User: A phenylalanine on a helix of my target, a DUF2203 domain-containing protein from Verrucomicrobiota, sits among leucines where a nanobody is modelled to dock. What suits this site?

Target: MAWRFRKHYTLAEARALLPQLRLWLGQLQRLRRDLASYEQSTEPHLIQGDDFGGGKVNQWIRNLSAFKELLEEFNQREIQIKDLDRGLVDFPAIQANREVFLCWEQHEDDITYWHDLESGFGGREKL

Starting nanobody: QVQLQESGGGLVQPGGSLRLSCAASGFSIMLYDMSWVRQAPGEGREWVSDISWQNGETFYADSVKGRFTIARDNVKNTLYLLMDSLKSDDTAVYYCARRKDYSGRGSIRGLAHWGQGTQVTVSS

Predicted structure:
């Protein structure tokens, strides 16, 4: 039987990551807002070529690189970001010989819910 | 300012192939889940495929699984739908869309910023 994910978390392992995840999610949220704001404000100027403020382009490149580096931390750990604005993440886990998700939203104090791979946030159940 | 423009549709024989493109402007497709949806004549909209922004994981409706491939080029800011082994049932207007939130994955719920669509017709 092939599992969908390479890494599976115990509840304790996932809980130990929450302080780091709060920091990383905050950083990703800020970076996405900054990237989206730059794109919306500068795209017409780039097409016309009249805004060659190298500082803005360099900042955008730095923000994009930082965003990709942080995203790789989640990808390496197989932590699924289901909704970045809400800080909703899922951790692959094994329960009764089946893959499930431990489900956590960043405003929640701790991980207290799980759901099937198919069910999503609305189908989550208390641990 | 957010715009999506589909292209690449046309008339094709059963068993044929097409590549649809969706050019995005006003946002980076790498930051959002992106979707393909289709609407056959006289029918409602049907979700076809999703691609996850986080890790590029792809998802397909059962009706197209194994025949269609969603892909993206983050450099060109373009989403693709590679359609192989086309059938008459695939005749539809195809739209790309940006997913607004997670709750609608695998459905048309939560999709926003639709393109104008491109017609695909599969007939002998």
């Amino acid at each position: 039987m092939a599992w969908r994910f390479r890494k599976h978390y115990t509840l304790a392992e996932a809980r130990a990551l929450l302080p780091q995840l709060r920091l990383w999610l905050g950083q990703l949220q800020r970076l996405r807002r900054d990237l989206a704001s730059y794109e919306q404000s500068t795209e017409p100027h780039l097409i016309q070529g009249d805004d060659f403020g190298g500082g803005k382009v360099n900042q955008w490149i730095r923000n994009l690189s930082a965003f990709k580096e942080l995203l790789e931390e989640f990808n390496q750990r197989e932590i699924q970001i289901k909704d970045l604005d809400r800080g909703l993440v899922d951790f692959p886990a094994i329960q009764a010989n089946r893959e499930v998700f431990l489900c956590w939203e960043q405003h929640e104090d701790d991980i207290t819910y799980w759901h099937d791979l198919e069910s999503g946030f609305g189908g989550r159940e208390k641990l | 300012q957010v715009q999506l423009q589909e292209s690449g549709g046309g008339l094709v024989q059963p068993g044929g192939s097409l590549r649809l493109s969706c050019a995005a402007s006003g946002f980076s497709i790498m930051l959002y889940d992106m979707s393909w949806v289709r609407q056959a004549p006289g029918e409602g909209r049907e979700w076809v495929s999703d691609i996850s922004w986080q890790n590029g994981e792809t998802f397909y409706a059962d009706s197209v699984k194994g025949r269609f491939t969603i892909a993206r080029d983050n450099v060109k800011n373009t989403l693709y739908l590679l359609m192989d082994s086309l059938k008459s049932d695939d005749t539809a207007v195809y739209y790309c869309a940006r997913r607004k939130d997670y709750s609608g994955r695998g459905s048309i719920r939560g999709l926003a910023h639709w393109g104008q669509g491109t017609q695909v017709t599969v007939s002998s």

Reply: That is target F67, numbering each chain sequentially instead of by an antibody scheme. All structures and binding outcomes here are computed predictions, and none is a laboratory measurement.

User: The first trial is W53->E. Binder W53, in CDR2, rests against target F67, L71, I81 and L84. What is your best estimate: does the mutation strengthen, weaken or preserve binding?

Reply: It weakens it greatly, by this estimate. No reliable docked arrangement emerges, probably because burying a charge among hydrophobic side chains is costly.

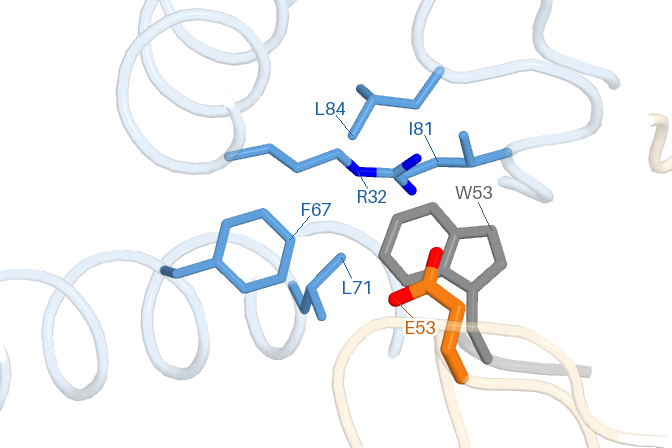
W53->E, with the old side chain gray, the new one orange, and target residues including F67, L71 and L84 blue. In every panel, a dashed line is a polar contact in that particular model; only those that persist from model to model count as bonds in the text.

User: Binder Q54, also in CDR2, touches target L71, Q80 and I81, and hydrogen bonds to N75 and the I79 and I81 backbone. Is Q54->Y worth synthesizing for tighter binding?

Reply: No, it is predicted to bind worse. Its placement becomes uncertain, and tyrosine likely cannot reproduce the bonds of glutamine's amide, which both donates and accepts.

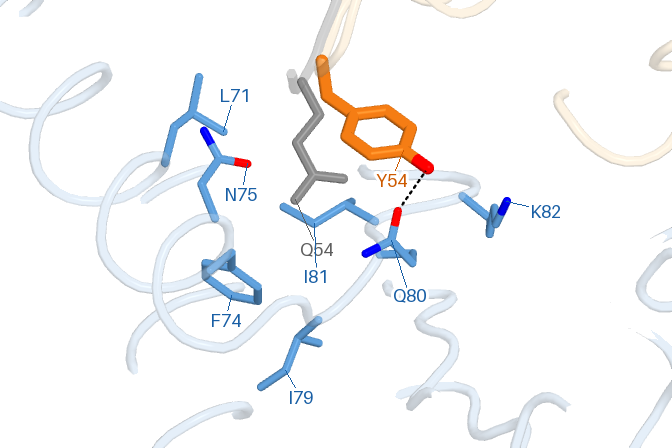
Q54->Y beside target L71, N75, I79 and I81.

User: Binder Y32, in CDR1, only grazes target R32 and A36. Should I worry that Y32->A might wreck binding?

Reply: Yes, binding is predicted to worsen, and the complex is no longer well defined. Such light contacts do not explain the loss.

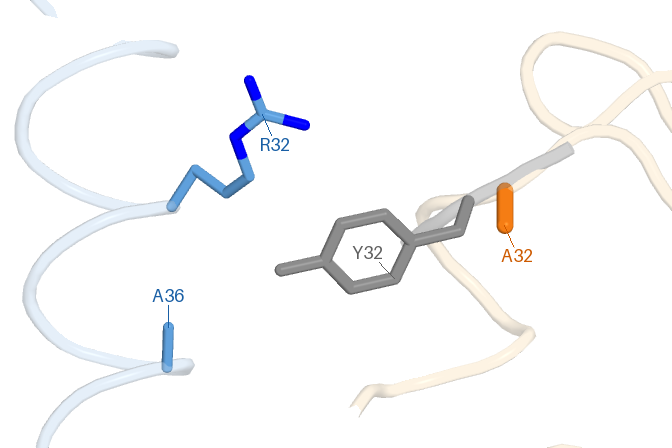
Y32->A beside target R32 and A36.

User: Back at binder Q54, with its bonds to target N75, I79 and I81, does binding get worse or better with Q54->L?

Reply: Worse, the prediction says, with no dependable binding geometry. Leucine is similar in size but its side chain cannot hydrogen bond, which suggests that filling the space is not enough.

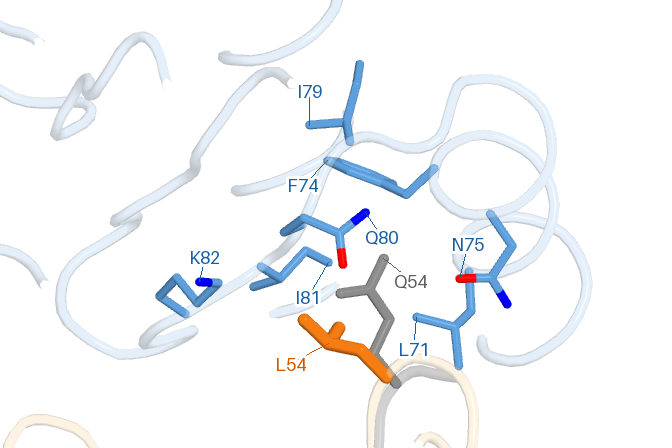
Q54->L, overlaid on the earlier design's pose, near target N75, I79 and I81.

User: Binder A112, in CDR3, has no lasting contact with the target. Should A112->D be avoided?

Reply: Not necessarily; it is predicted to be about neutral. Aspartate does not engage the target either, which likely explains the indifference. The starting design remains the best design so far.

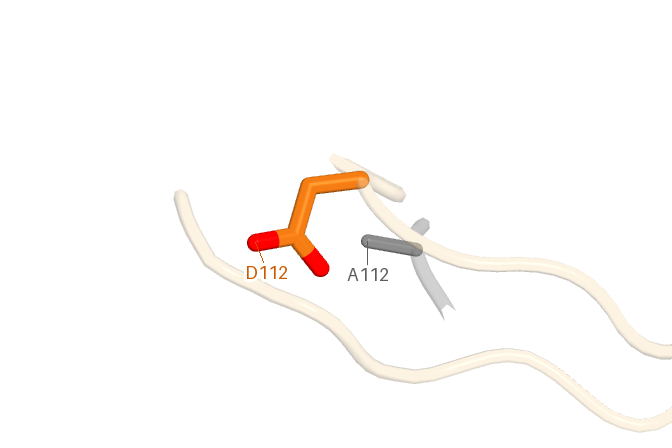
A112->D, with no target residue near enough to draw.

User: The next trial pairs L31->M with Q54->N. Binder L31, in CDR1, nestles against target R32, L35 and F67, its backbone bonding to R32, while binder Q54 holds its polar network. Does binding go down?

Reply: Yes, predicted binding goes down, and the nanobody finds no clear position. Asparagine may be too short for glutamine's partners, or methionine may fit less well; the trial cannot separate them.

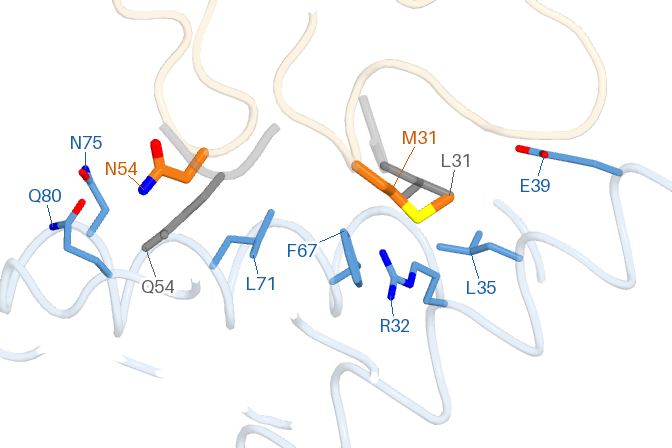
L31->M and Q54->N among target R32, L35, F67 and N75.

User: Binder Y32 skims target R32 and A36, and binder E57, in CDR2, forms a salt bridge with target R4. What is your estimate for Y32->R with E57->A?

Reply: The pair weakens binding, by this estimate, leaving no trustworthy contacts to read. Alanine cannot keep the salt bridge, and arginine may repel target R32. Either or both could be responsible.

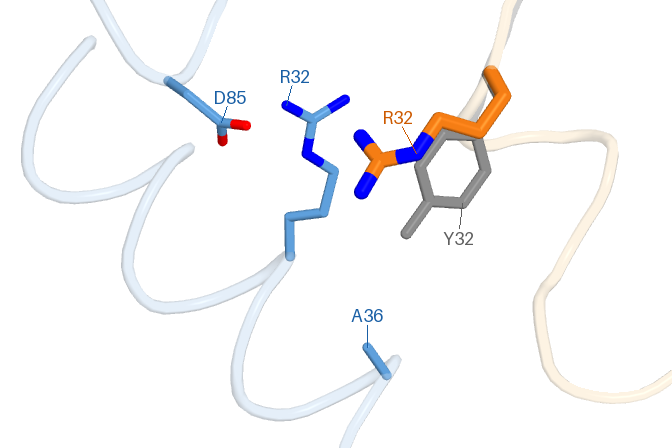
Y32->R near target R32, A36 and D85.

User: Binder S52, in CDR2, makes no consistent target contact. Is S52->R worth making if I want tighter binding?

Reply: Yes, likely worth it, as predicted binding improves. Arginine hydrogen bonds to the backbone of target I81, and binder R105 no longer sits near the like-charged target K82. The longer side chain presumably reaches a strand that serine cannot. The best design so far now carries R52.

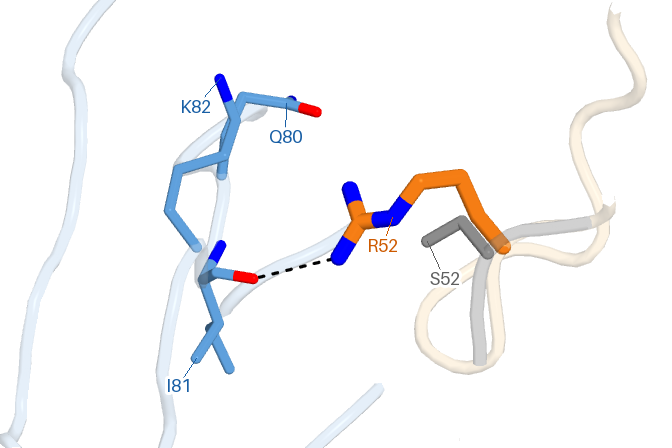
S52->R beside target Q80, I81 and K82.

User: On that design, I'm worried W53->F might spoil the binder's contacts with target F67, L71, I81 and L84. Should I be?

Reply: No, it is predicted to enhance binding greatly. Phenylalanine keeps target F67, L71 and L84, giving up I81. The contacts alone do not explain so large a gain, though the smaller ring may sit more comfortably in this hydrophobic patch. F53 is carried forward with R52.

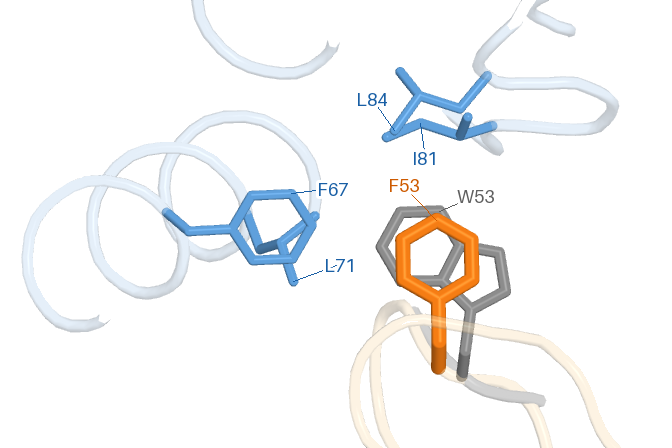
W53->F against target F67, L71, I81 and L84.

User: Binder Q54 still bonds to target N75, I79 and I81. In this new background, does Q54->Y make binding worse or better?

Reply: Far worse, according to the prediction. Tyrosine lies against target L71, Q80 and I81 and bonds to Q80, but glutamine's hydrogen bonds are gone. Contacts gained elsewhere, from binder G26, M30 and E57 to target E43, K68 and R4 respectively, apparently cannot replace them.

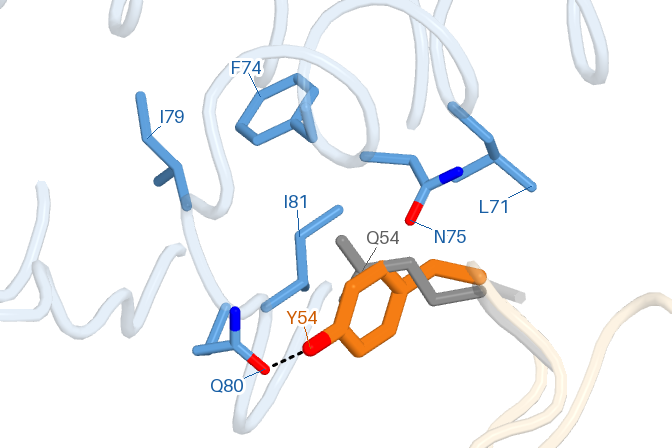
Q54->Y among target L71, N75, Q80 and I81.

User: Binder S28, in CDR1, hydrogen bonds to target E39 through its backbone and side chain. Should S28->T be avoided?

Reply: Not necessarily; computed binding is about the same. Threonine merely brushes target E39 and W60, while binder M30 gains contact with target K68. That may compensate, or the serine's bonds may contribute little. S28 stays.

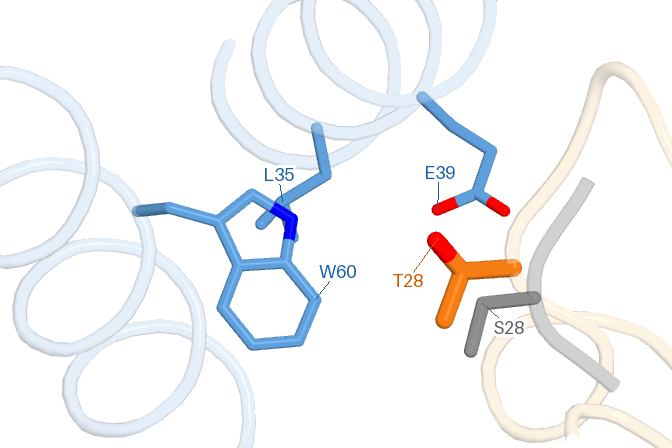
S28->T near target L35, E39 and W60.

User: Binder F53 sits against target F67, L71 and L84. After F53->R, does binding go down?

Reply: Yes, it goes down sharply in the prediction, with no convincing docking. Together with the glutamate trial, this suggests that the patch rejects charge of either sign.

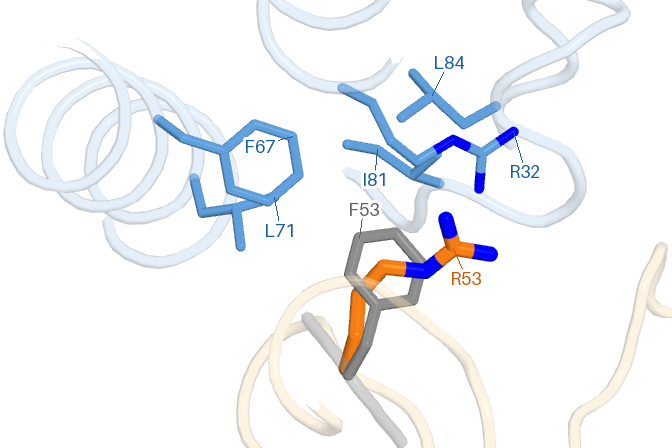
F53->R beside target R32, F67, L71 and L84.

User: In the best design so far, binder Y32 leans on target R32. Does Y32->K strengthen, weaken or preserve binding?

Reply: It weakens it, by this estimate. Lysine puts a positive charge near target R32, so repulsion is plausible. Since alanine also fares worse here, losing the aromatic ring probably matters too.

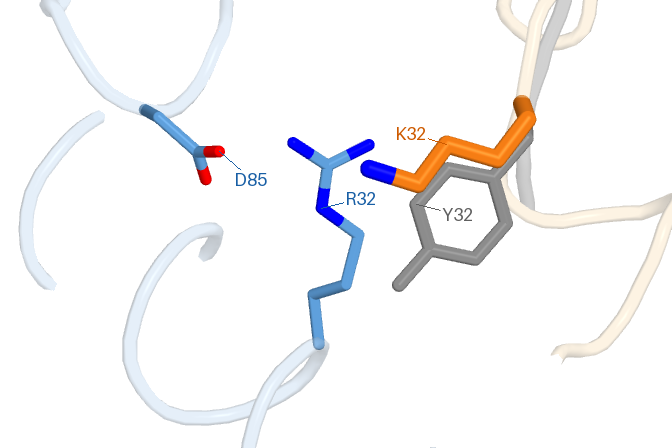
Y32->K near target R32 and D85.

User: Is L31->V together with Y32->K worth synthesizing? Both original binder residues touch target R32, and the leucine also reaches target L35 and F67.

Reply: No, it is expected to bind worse. Valine keeps the backbone bond and the contacts with target R32 and F67, but loses L35. Lysine touches R32, like charge against like. Because Y32->K is unfavorable alone, valine's share is unclear.

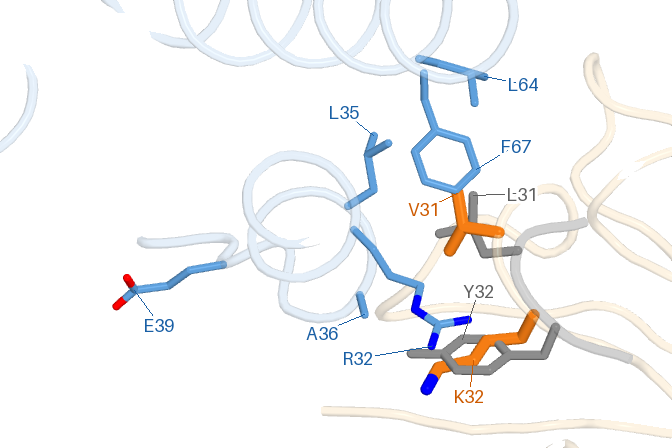
L31->V and Y32->K among target R32, L35 and F67.

User: Binder G26, in CDR1, grazes target Q40. Binder Y102, in CDR3, touches target K82 and bonds with it backbone to backbone. Should I worry about G26->R with Y102->N?

Reply: No, the pair is predicted to enhance binding, and both mutations are kept. Arginine only skims target E39, Q40 and E43, while asparagine preserves the K82 interactions. Binder E57 regains its salt bridge with target R4. Binder R52 bonds to target Q80 but nears the positive R4, and binder D101 stops resting on target D83. The acidic helix surface may attract arginine, but neither mutation can be credited alone.

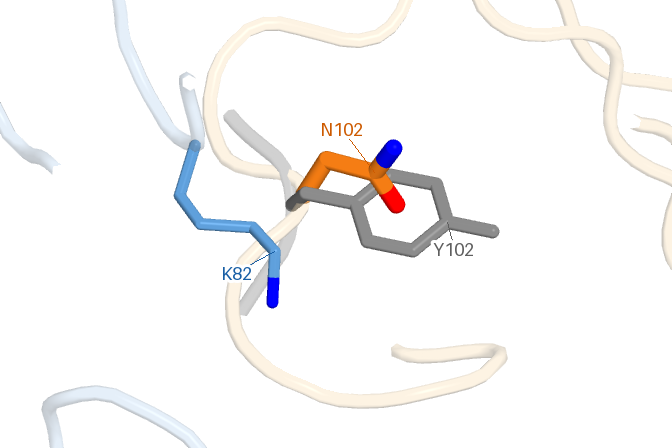
Y102->N beside target K82.

User: Which design comes out best overall?

Reply: The one with G26->R, S52->R, W53->F and Y102->N. It ranks far above the start, with a confidently predicted interface.

Best design: QVQLQESGGGLVQPGGSLRLSCAASRFSIMLYDMSWVRQAPGEGREWVSDIRFQNGETFYADSVKGRFTIARDNVKNTLYLLMDSLKSDDTAVYYCARRKDNSGRGSIRGLAHWGQGTQVTVSS

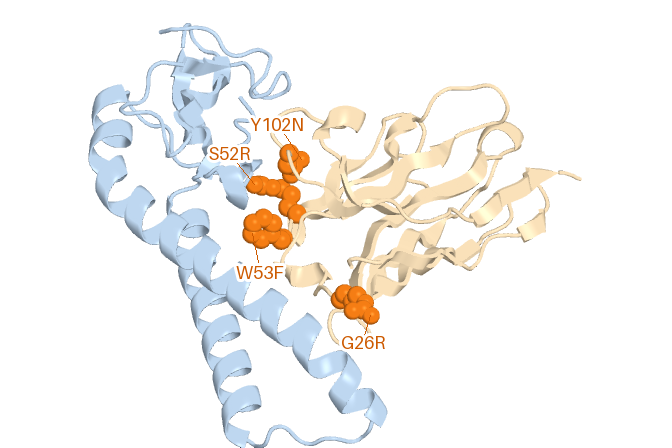
The whole final complex, with the target pale blue, the binder pale orange, and side chains that differ from the start as orange spheres.

User: What does this target want from a binder?

Reply: The predictions favor an interface centered on CDR2. Binder position 53 prefers an uncharged aromatic ring, phenylalanine over tryptophan, against target F67, L71 and L84. Position 54 favors glutamine, bonding to target N75 and the I79 and I81 backbone, and position 52 favors arginine reaching the target strand.

Around this core, the favored design keeps binder L31 and Y32 against target R32, and binder E57 paired with target R4. CDR3 makes backbone bonds to target K82, E118 and G120, plus salt bridges to D83, R86 and E118. Binder positions 28 and 112 tolerate the mutations tried, while R26 and N102 are supported only as a pair.

The predictions argue against charge at binder position 53, tyrosine or leucine at 54, and a tiny or positive side chain at 32.